# Design review: a minibinder against a Paracoccaceae acetyltransferase

The target was an acetyltransferase from Paracoccaceae, possibly a single domain of the full protein.

Target sequence: MDADGVRRIVAHGGLLPRKRRRAHVGEVVLIVHDDHVGRGYGASVLRALLDLADNWLGLRRLELEVNADNLFAIRLYERHGFVVEGTKRGDVLRAGELIDSHVMGRLRDTPQRKTVQPGETG

The starting design was a 93-residue minibinder: SDEAKKYVEELLEAVEKLLEKLEDGIAFFVILFIEDGEPDVSIAPLGEKAKKFARETIEALREVLEELEEEEDSEEVYERVFEIYQELLEKYQ

The site centred on a target strand running from Arg8 to Pro17. It also took in the preceding loop, a helical face bearing target Tyr41, Val45 and Leu52, and a neighbouring strand and loop from target Glu27 to Asp35. The binder paired its first strand with the central target strand and brought its first and third helices alongside.

All structures and outcomes here were computed by prediction, and none was measured in an assay. Each trial made substitutions in the best design so far, called the parent. Target residues are marked as such, and all others belong to the binder.

## The paired strands and their surroundings

Trial 1 combined Ile34→Trp and Glu79→Arg. Ile34, on the first strand, had lain against target Arg8, Val10 and Tyr41, while Glu79, on the third helix, had formed a salt bridge with target Arg7. The prediction flagged the pair as probably indistinguishable from the parent, which was kept. Trp34 preserved the backbone hydrogen bond to target Arg8 and the contact with target Tyr41. Arg79 only grazed target Val6, suggesting that the salt bridge was dispensable in this setting.

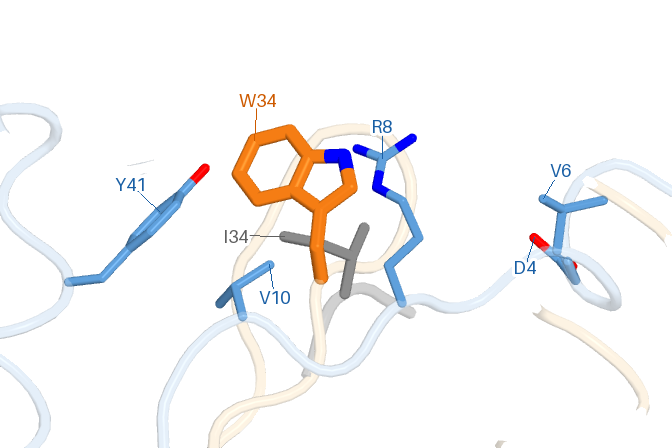
Ile34→Trp near target Arg8, Val10 and Tyr41, with the old side chain gray, the new one orange and target residues blue. The close-ups each come from a single predicted structure, whose polar contacts are dashed; the description keeps to bonds found in a majority of the models.

Trial 2 made Glu3→Asp, Phe33→Lys and Tyr78→Phe. Glu3 had hydrogen-bonded to the backbone of target Met1, Phe33 had touched target Ile9, and Tyr78 had met target Val6 and Arg8. Predicted affinity held steady, and the parent stayed. Asp3 made no lasting contact and Phe78 kept only target Val6. Lys33 still leaned on target Ile9, perhaps using the hydrocarbon part of its side chain.

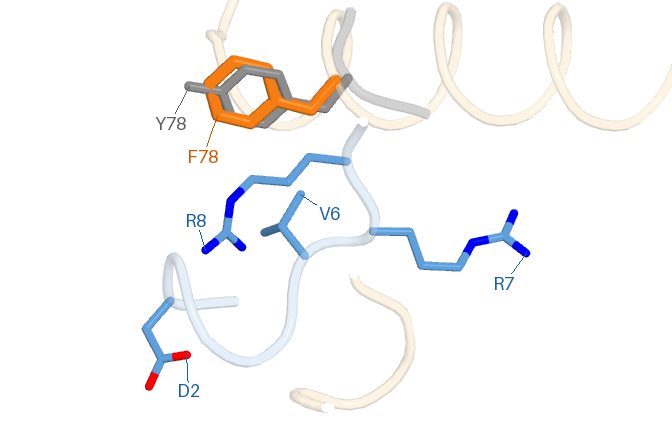
Tyr78→Phe beside target Val6, Arg7 and Arg8.

Trial 3 introduced Lys17→Ile, Phe28→Ile and Val81→Trp. Lys17 had touched target Ile31, Phe28 had sat among target Pro17, Leu52 and Leu57, and Val81 had brushed target Ile9. Binding was expected to be far weaker than the parent's. Ile17 kept its contact and Trp81 rested on target Ile9, but Ile28 exchanged target Pro17 and Leu52 for target Leu15. A smaller, branched side chain may have underfilled this hydrophobic patch, though its effect was not isolated.

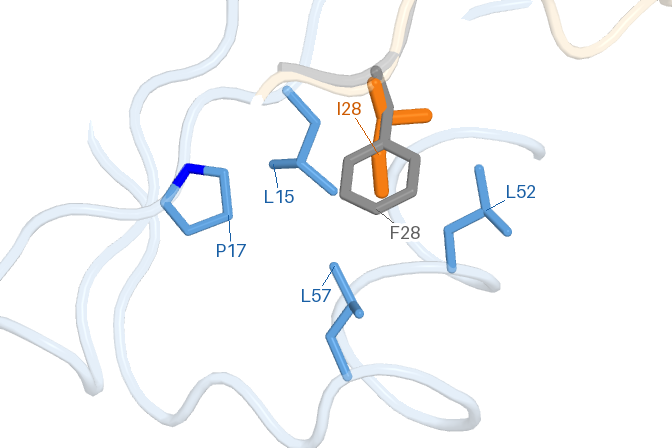
Phe28→Ile among target Leu15, Pro17, Leu52 and Leu57.

Trial 4 tested Ile34→Asp, Thr57→Met and Tyr85→Phe. Ile34 had covered target Val10 and Tyr41, Thr57 had no stable target contact, and Tyr85 had touched target Ile9 and hydrogen-bonded to target His12. Predicted affinity was greatly diminished versus the parent. Asp34 kept only its backbone bond, Met57 stayed unengaged, and Phe85 lost target His12. Placing a carboxylate against nonpolar side chains was a plausible cost.

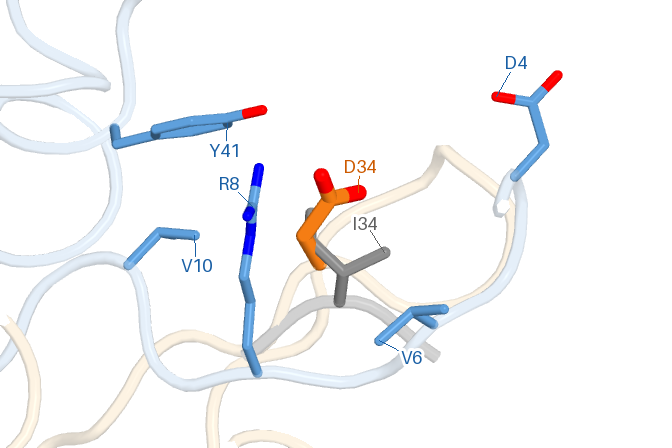
Ile34→Asp near target Arg8, Val10 and Tyr41.

## Around target Val6 to Ile9

Trial 5 brought together Tyr7→Leu, Glu75→Lys and Tyr85→Phe. Tyr7, on the first helix, had rested on target Arg8 and hydrogen-bonded to the backbone of target Ile9. Glu75 had touched target Val6, and Tyr85 target Ile9 and His12. In the modelled complex, this was a strongly affinity-reducing change. No reliable arrangement emerged, so the new contacts could not be read, although leucine cannot supply tyrosine's side-chain hydrogen bond.

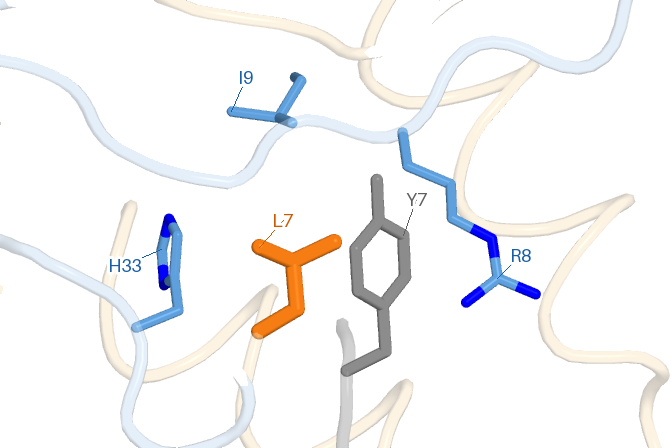
Tyr7→Leu with target Arg8, Ile9 and His33.

Trial 6 paired Glu3→Ala with Phe33→Tyr. Glu3 had bonded to the backbone of target Met1, and Phe33 had lain on target Ile9. The prediction flagged this variant as probably tighter, and it became the parent. Ala3 had no lasting contact, whereas Tyr33 reached target Arg7 as well as Ile9, and Phe82 also settled against target Ile9. A ring with a polar tip may suit a spot between isoleucine and arginine, but neither substitution was tested alone.

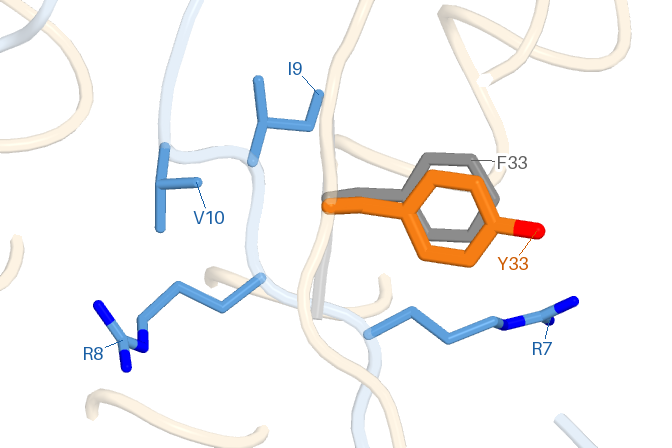
Phe33→Tyr beside target Arg7, Arg8, Ile9 and Val10.

Trial 7, now carrying Ala3 and Tyr33, added Lys6→Val, Tyr7→Trp and Glu75→Tyr. Lys6 had formed a salt bridge with target Asp35, Tyr7 had engaged target Arg8 and Ile9, and Glu75 had touched target Val6. Predicted affinity declined. Trp7 reproduced the tyrosine's contacts and Tyr75 added target Ala3, but Val6 disengaged and Leu11 left target Ile9. The missing salt bridge or a shift around the larger ring could have contributed.

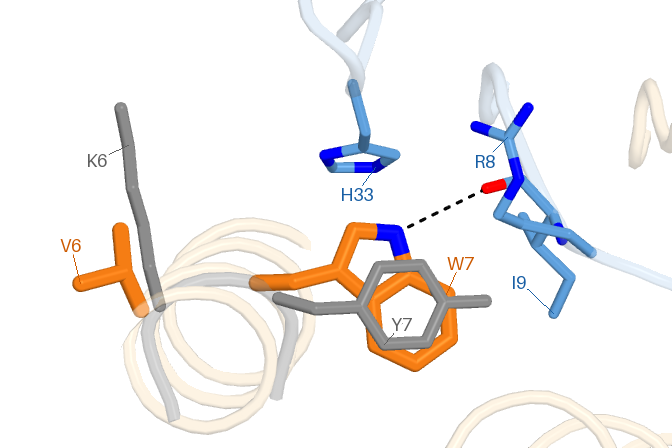
Tyr7→Trp and Lys6→Val near target Arg8, Ile9 and His33, with the old binder laid onto the new pose.

Trial 8 made Tyr7→Leu, Tyr33→Phe and Glu79→Arg. Tyr7 had contacted target Arg8 and Ile9, Tyr33 target Arg7 and Ile9, and Glu79 target Val6 and Arg7. Binding was expected to be much weaker than the parent's. Leu7 touched only target His33, Phe33 kept only target Arg7, and Arg79 skimmed the loop. Since Phe33 and Arg79 had coexisted harmlessly in trial 1, losing Tyr7 seemed the likeliest main cause.

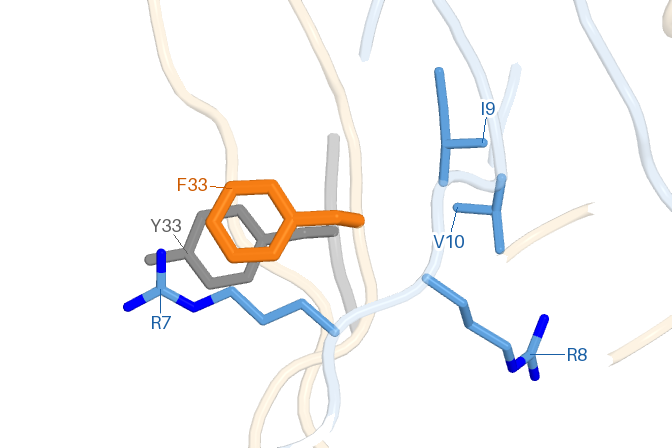
Tyr33→Phe beside target Arg7, Arg8, Ile9 and Val10.

Trial 9 combined Ala14→Pro, Ile34→Phe and Glu35→Asp. Ala14 had faced target His12 and Ile31, Ile34 target Val10 and Tyr41, and Glu35 target Arg7. Computed affinity was sharply diminished versus the parent. Asp35 kept its contact, but Pro14 lost target Ile31 and Phe34 lost target Tyr41. Proline may have distorted the first helix, consistent with Lys6 and Leu11 also losing contacts.

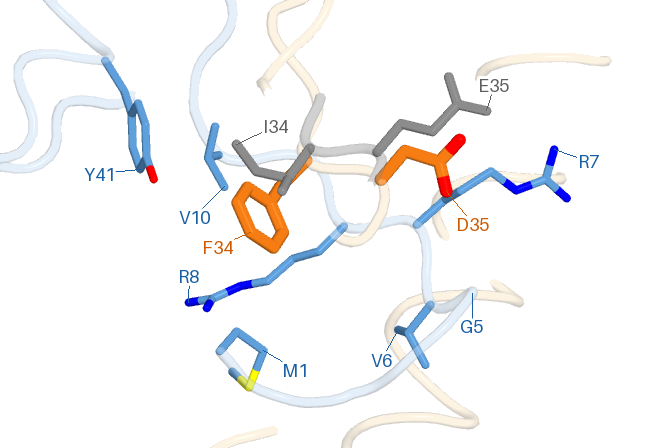
Ile34→Phe and Glu35→Asp near target Arg7, Arg8, Val10 and Tyr41.

## The target's sheet, helical face and loops

Trial 10 tested Leu18→Asp and Glu35→Arg. Leu18 had rested on target Val29, and Glu35 on target Arg7. The pair was modelled as strongly affinity-reducing. The binder could not be placed with confidence, leaving only chemical inference: aspartate would put charge on a hydrophobic contact, and arginine would face another arginine.

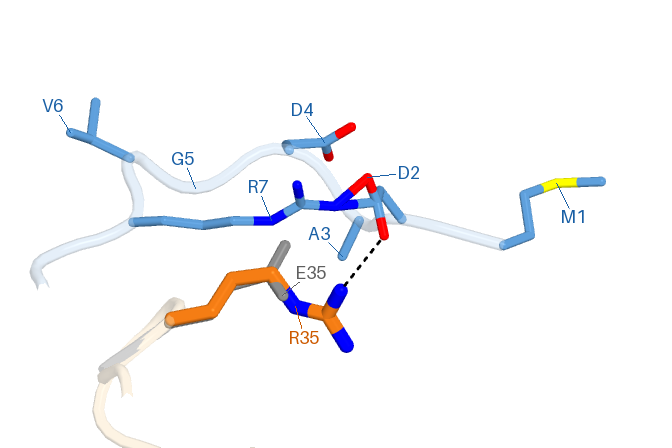
Glu35→Arg with the target segment from Met1 to Arg7.

Trial 11 joined Lys21→Glu with Leu32→Tyr. Lys21 had formed a salt bridge with target Glu27. Leu32 had paired with target Val10 and Ala11 while nestling against target Tyr41, Ser44 and Val45. The prediction flagged the variant as probably looser than the parent. Tyr32 kept those contacts and added a hydrogen bond to target Ser44, while Glu21 now faced a like charge. Repulsion, crowding by the ring, or both may have outweighed the new bond.

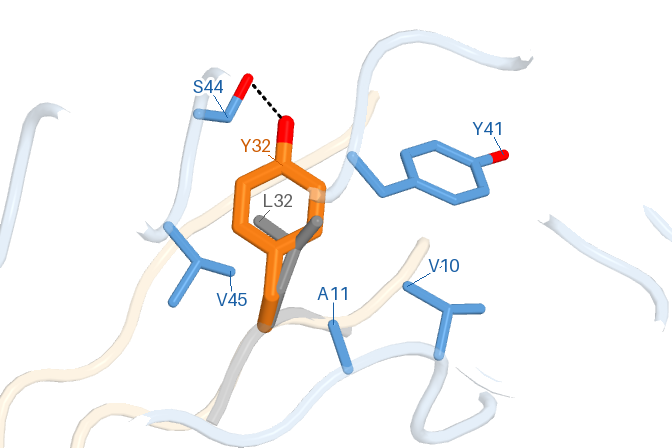
Leu32→Tyr among target Val10, Ala11, Tyr41, Ser44 and Val45.

Trial 12 introduced Asp24→Ala, Asp36→Asn and Glu75→Lys. In the binder's loops, Asp24 had made a backbone hydrogen bond to target Lys19, and Asp36 had grazed target Asp4 to Val6. Glu75 had touched target Val6. Predicted affinity declined. Neither new loop residue held a contact, while Lys75 stayed on target Val6. Lys6, Tyr7 and Leu11 also lost contacts, but no single cause stood out.

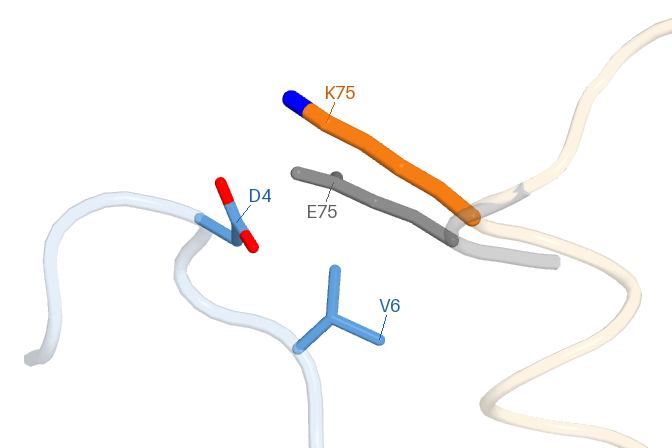
Glu75→Lys near target Asp4 and Val6, with the old binder laid onto the new pose.

Trial 13 made Phe29→Leu and Leu32→Tyr. Phe29 had touched target His12, and Leu32 had sat between the target's strand and helical face. Binding was expected to be weaker than the parent's. Leu29 scarcely reached target Gly13, and Tyr32 again bonded to target Ser44. Together with trial 11, this suggested that tyrosine fitted the space less well than leucine.

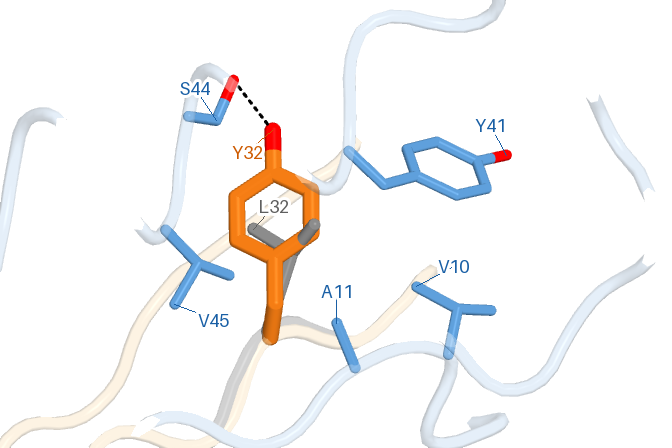
Leu32→Tyr with target Val10, Tyr41, Ser44 and Val45.

## Along target Val6 to His12

Trial 14 tested Tyr7→Met, Glu75→Tyr and Glu79→Phe. Tyr7 had bonded to the backbone of target Ile9, Glu75 had touched target Val6, and Glu79 had held target Arg7. Predicted affinity was greatly diminished versus the parent. Met7 and Phe79 found no stable partners, and Tyr75 merely brushed target Val6. Nonpolar replacements probably could not compensate for the lost hydrogen bonds to the target backbone.

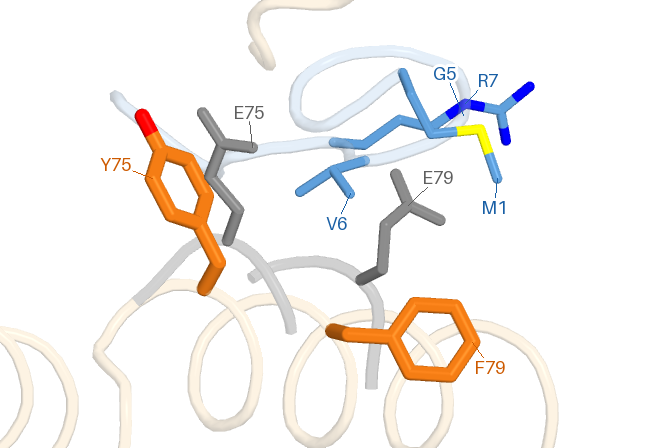
Glu75→Tyr and Glu79→Phe near target Gly5, Val6 and Arg7.

Trial 15 combined Ile34→Pro, Glu35→Ala and Tyr85→Ile. Ile34 had paired with the backbone of target Arg8, Glu35 had touched target Arg7, and Tyr85 target Ile9 and His12. In the modelled complex, the change reduced affinity severely. Pro34 retained only target Val10, Ala35 disengaged, and Ile85 kept only target Ile9. Proline lacks an amide hydrogen and probably disrupted the strand pairing.

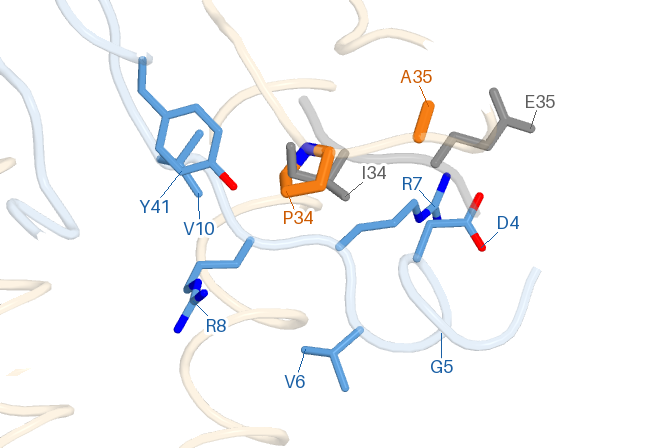
Ile34→Pro and Glu35→Ala near target Arg7, Arg8, Val10 and Tyr41.

Trial 16 made Tyr7→Lys and Leu11→Gln on the first helix. Tyr7 had contacted target Arg8 and Ile9, and Leu11 target Ile9, His12 and His33. The prediction flagged the pair as probably far looser than the parent. No dependable structure resulted. Presumably, polar side chains covered target Ile9 poorly, and lysine was unwelcome beside target Arg8.

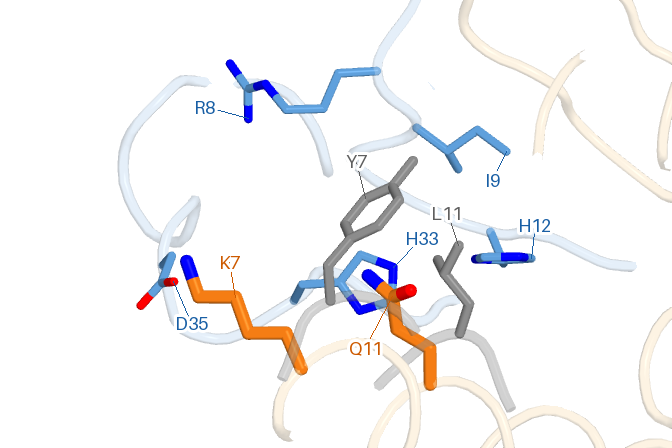
Leu11→Gln and Tyr7→Lys near target Arg8, Ile9, His12 and His33, with the variant laid onto the earlier design's pose.

Trial 17 introduced Leu11→Met, Phe29→Leu and Tyr85→Trp. Leu11 had touched target Ile9, His12 and His33, Phe29 target His12, and Tyr85 target Ile9 and His12. Predicted affinity improved, and the substitutions were kept. Met11 retained leucine's partners, Leu29 grazed target Gly13, and Trp85 touched only target Ile9. The contacts did not explain the gain, though flexible methionine or the broader ring may have fitted more snugly.

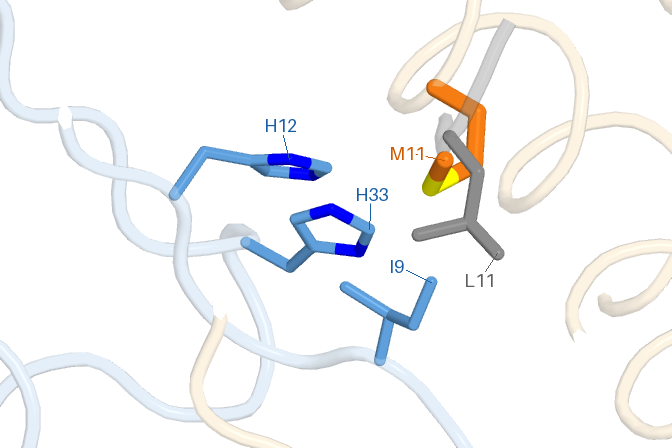
Leu11→Met among target Ile9, His12 and His33.

## The whole interface

The best design overall came from trial 17 and was predicted to bind better than the start. It carried Glu3→Ala, Leu11→Met, Phe29→Leu, Phe33→Tyr and Tyr85→Trp, and its interface was modelled with confidence.

Final sequence: SDAAKKYVEEMLEAVEKLLEKLEDGIAFLVILYIEDGEPDVSIAPLGEKAKKFARETIEALREVLEELEEEEDSEEVYERVFEIWQELLEKYQ

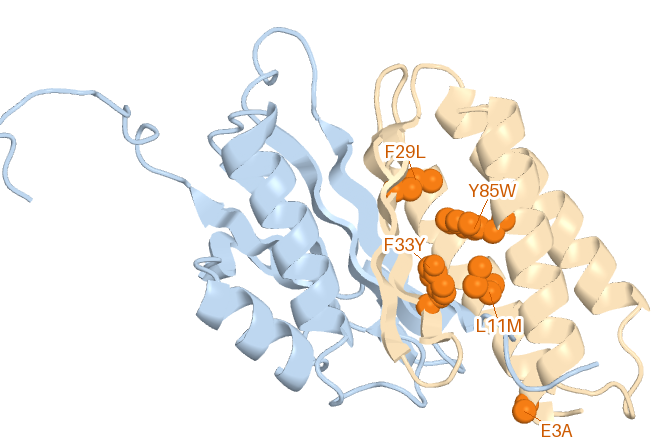
The final complex, with the target pale blue, the binder pale orange and side chains that differ from the start as orange spheres.

Because substitutions always came in groups, preferences at single positions remained inferences. The predictions favored an intact binder strand paired with the target's, with Phe28, Val30, Leu32 and Ile34 presenting hydrophobic side chains to the helical face. Position 34 tolerated tryptophan, which kept both the backbone bond and the contact with target Tyr41.

They also favored aromatic and hydrophobic cover around target Ile9, supplied by Met11, Ile31, Tyr33, Phe82 and Trp85, with Tyr7 hydrogen-bonding to its backbone. Every variant that replaced Tyr7 fared worse. At the rim, Lys6 and Lys21 complemented target Asp35 and Glu27. The side-chain hydrogen bonds of Glu3 and Tyr85 appeared dispensable, as did the Glu79 salt bridge in one setting.

The predictions disfavored variants with proline in the first helix or paired strand, charged or polar residues at positions 11, 18 and 34, isoleucine at 28, tyrosine at 32, or an acidic side chain facing target Glu27.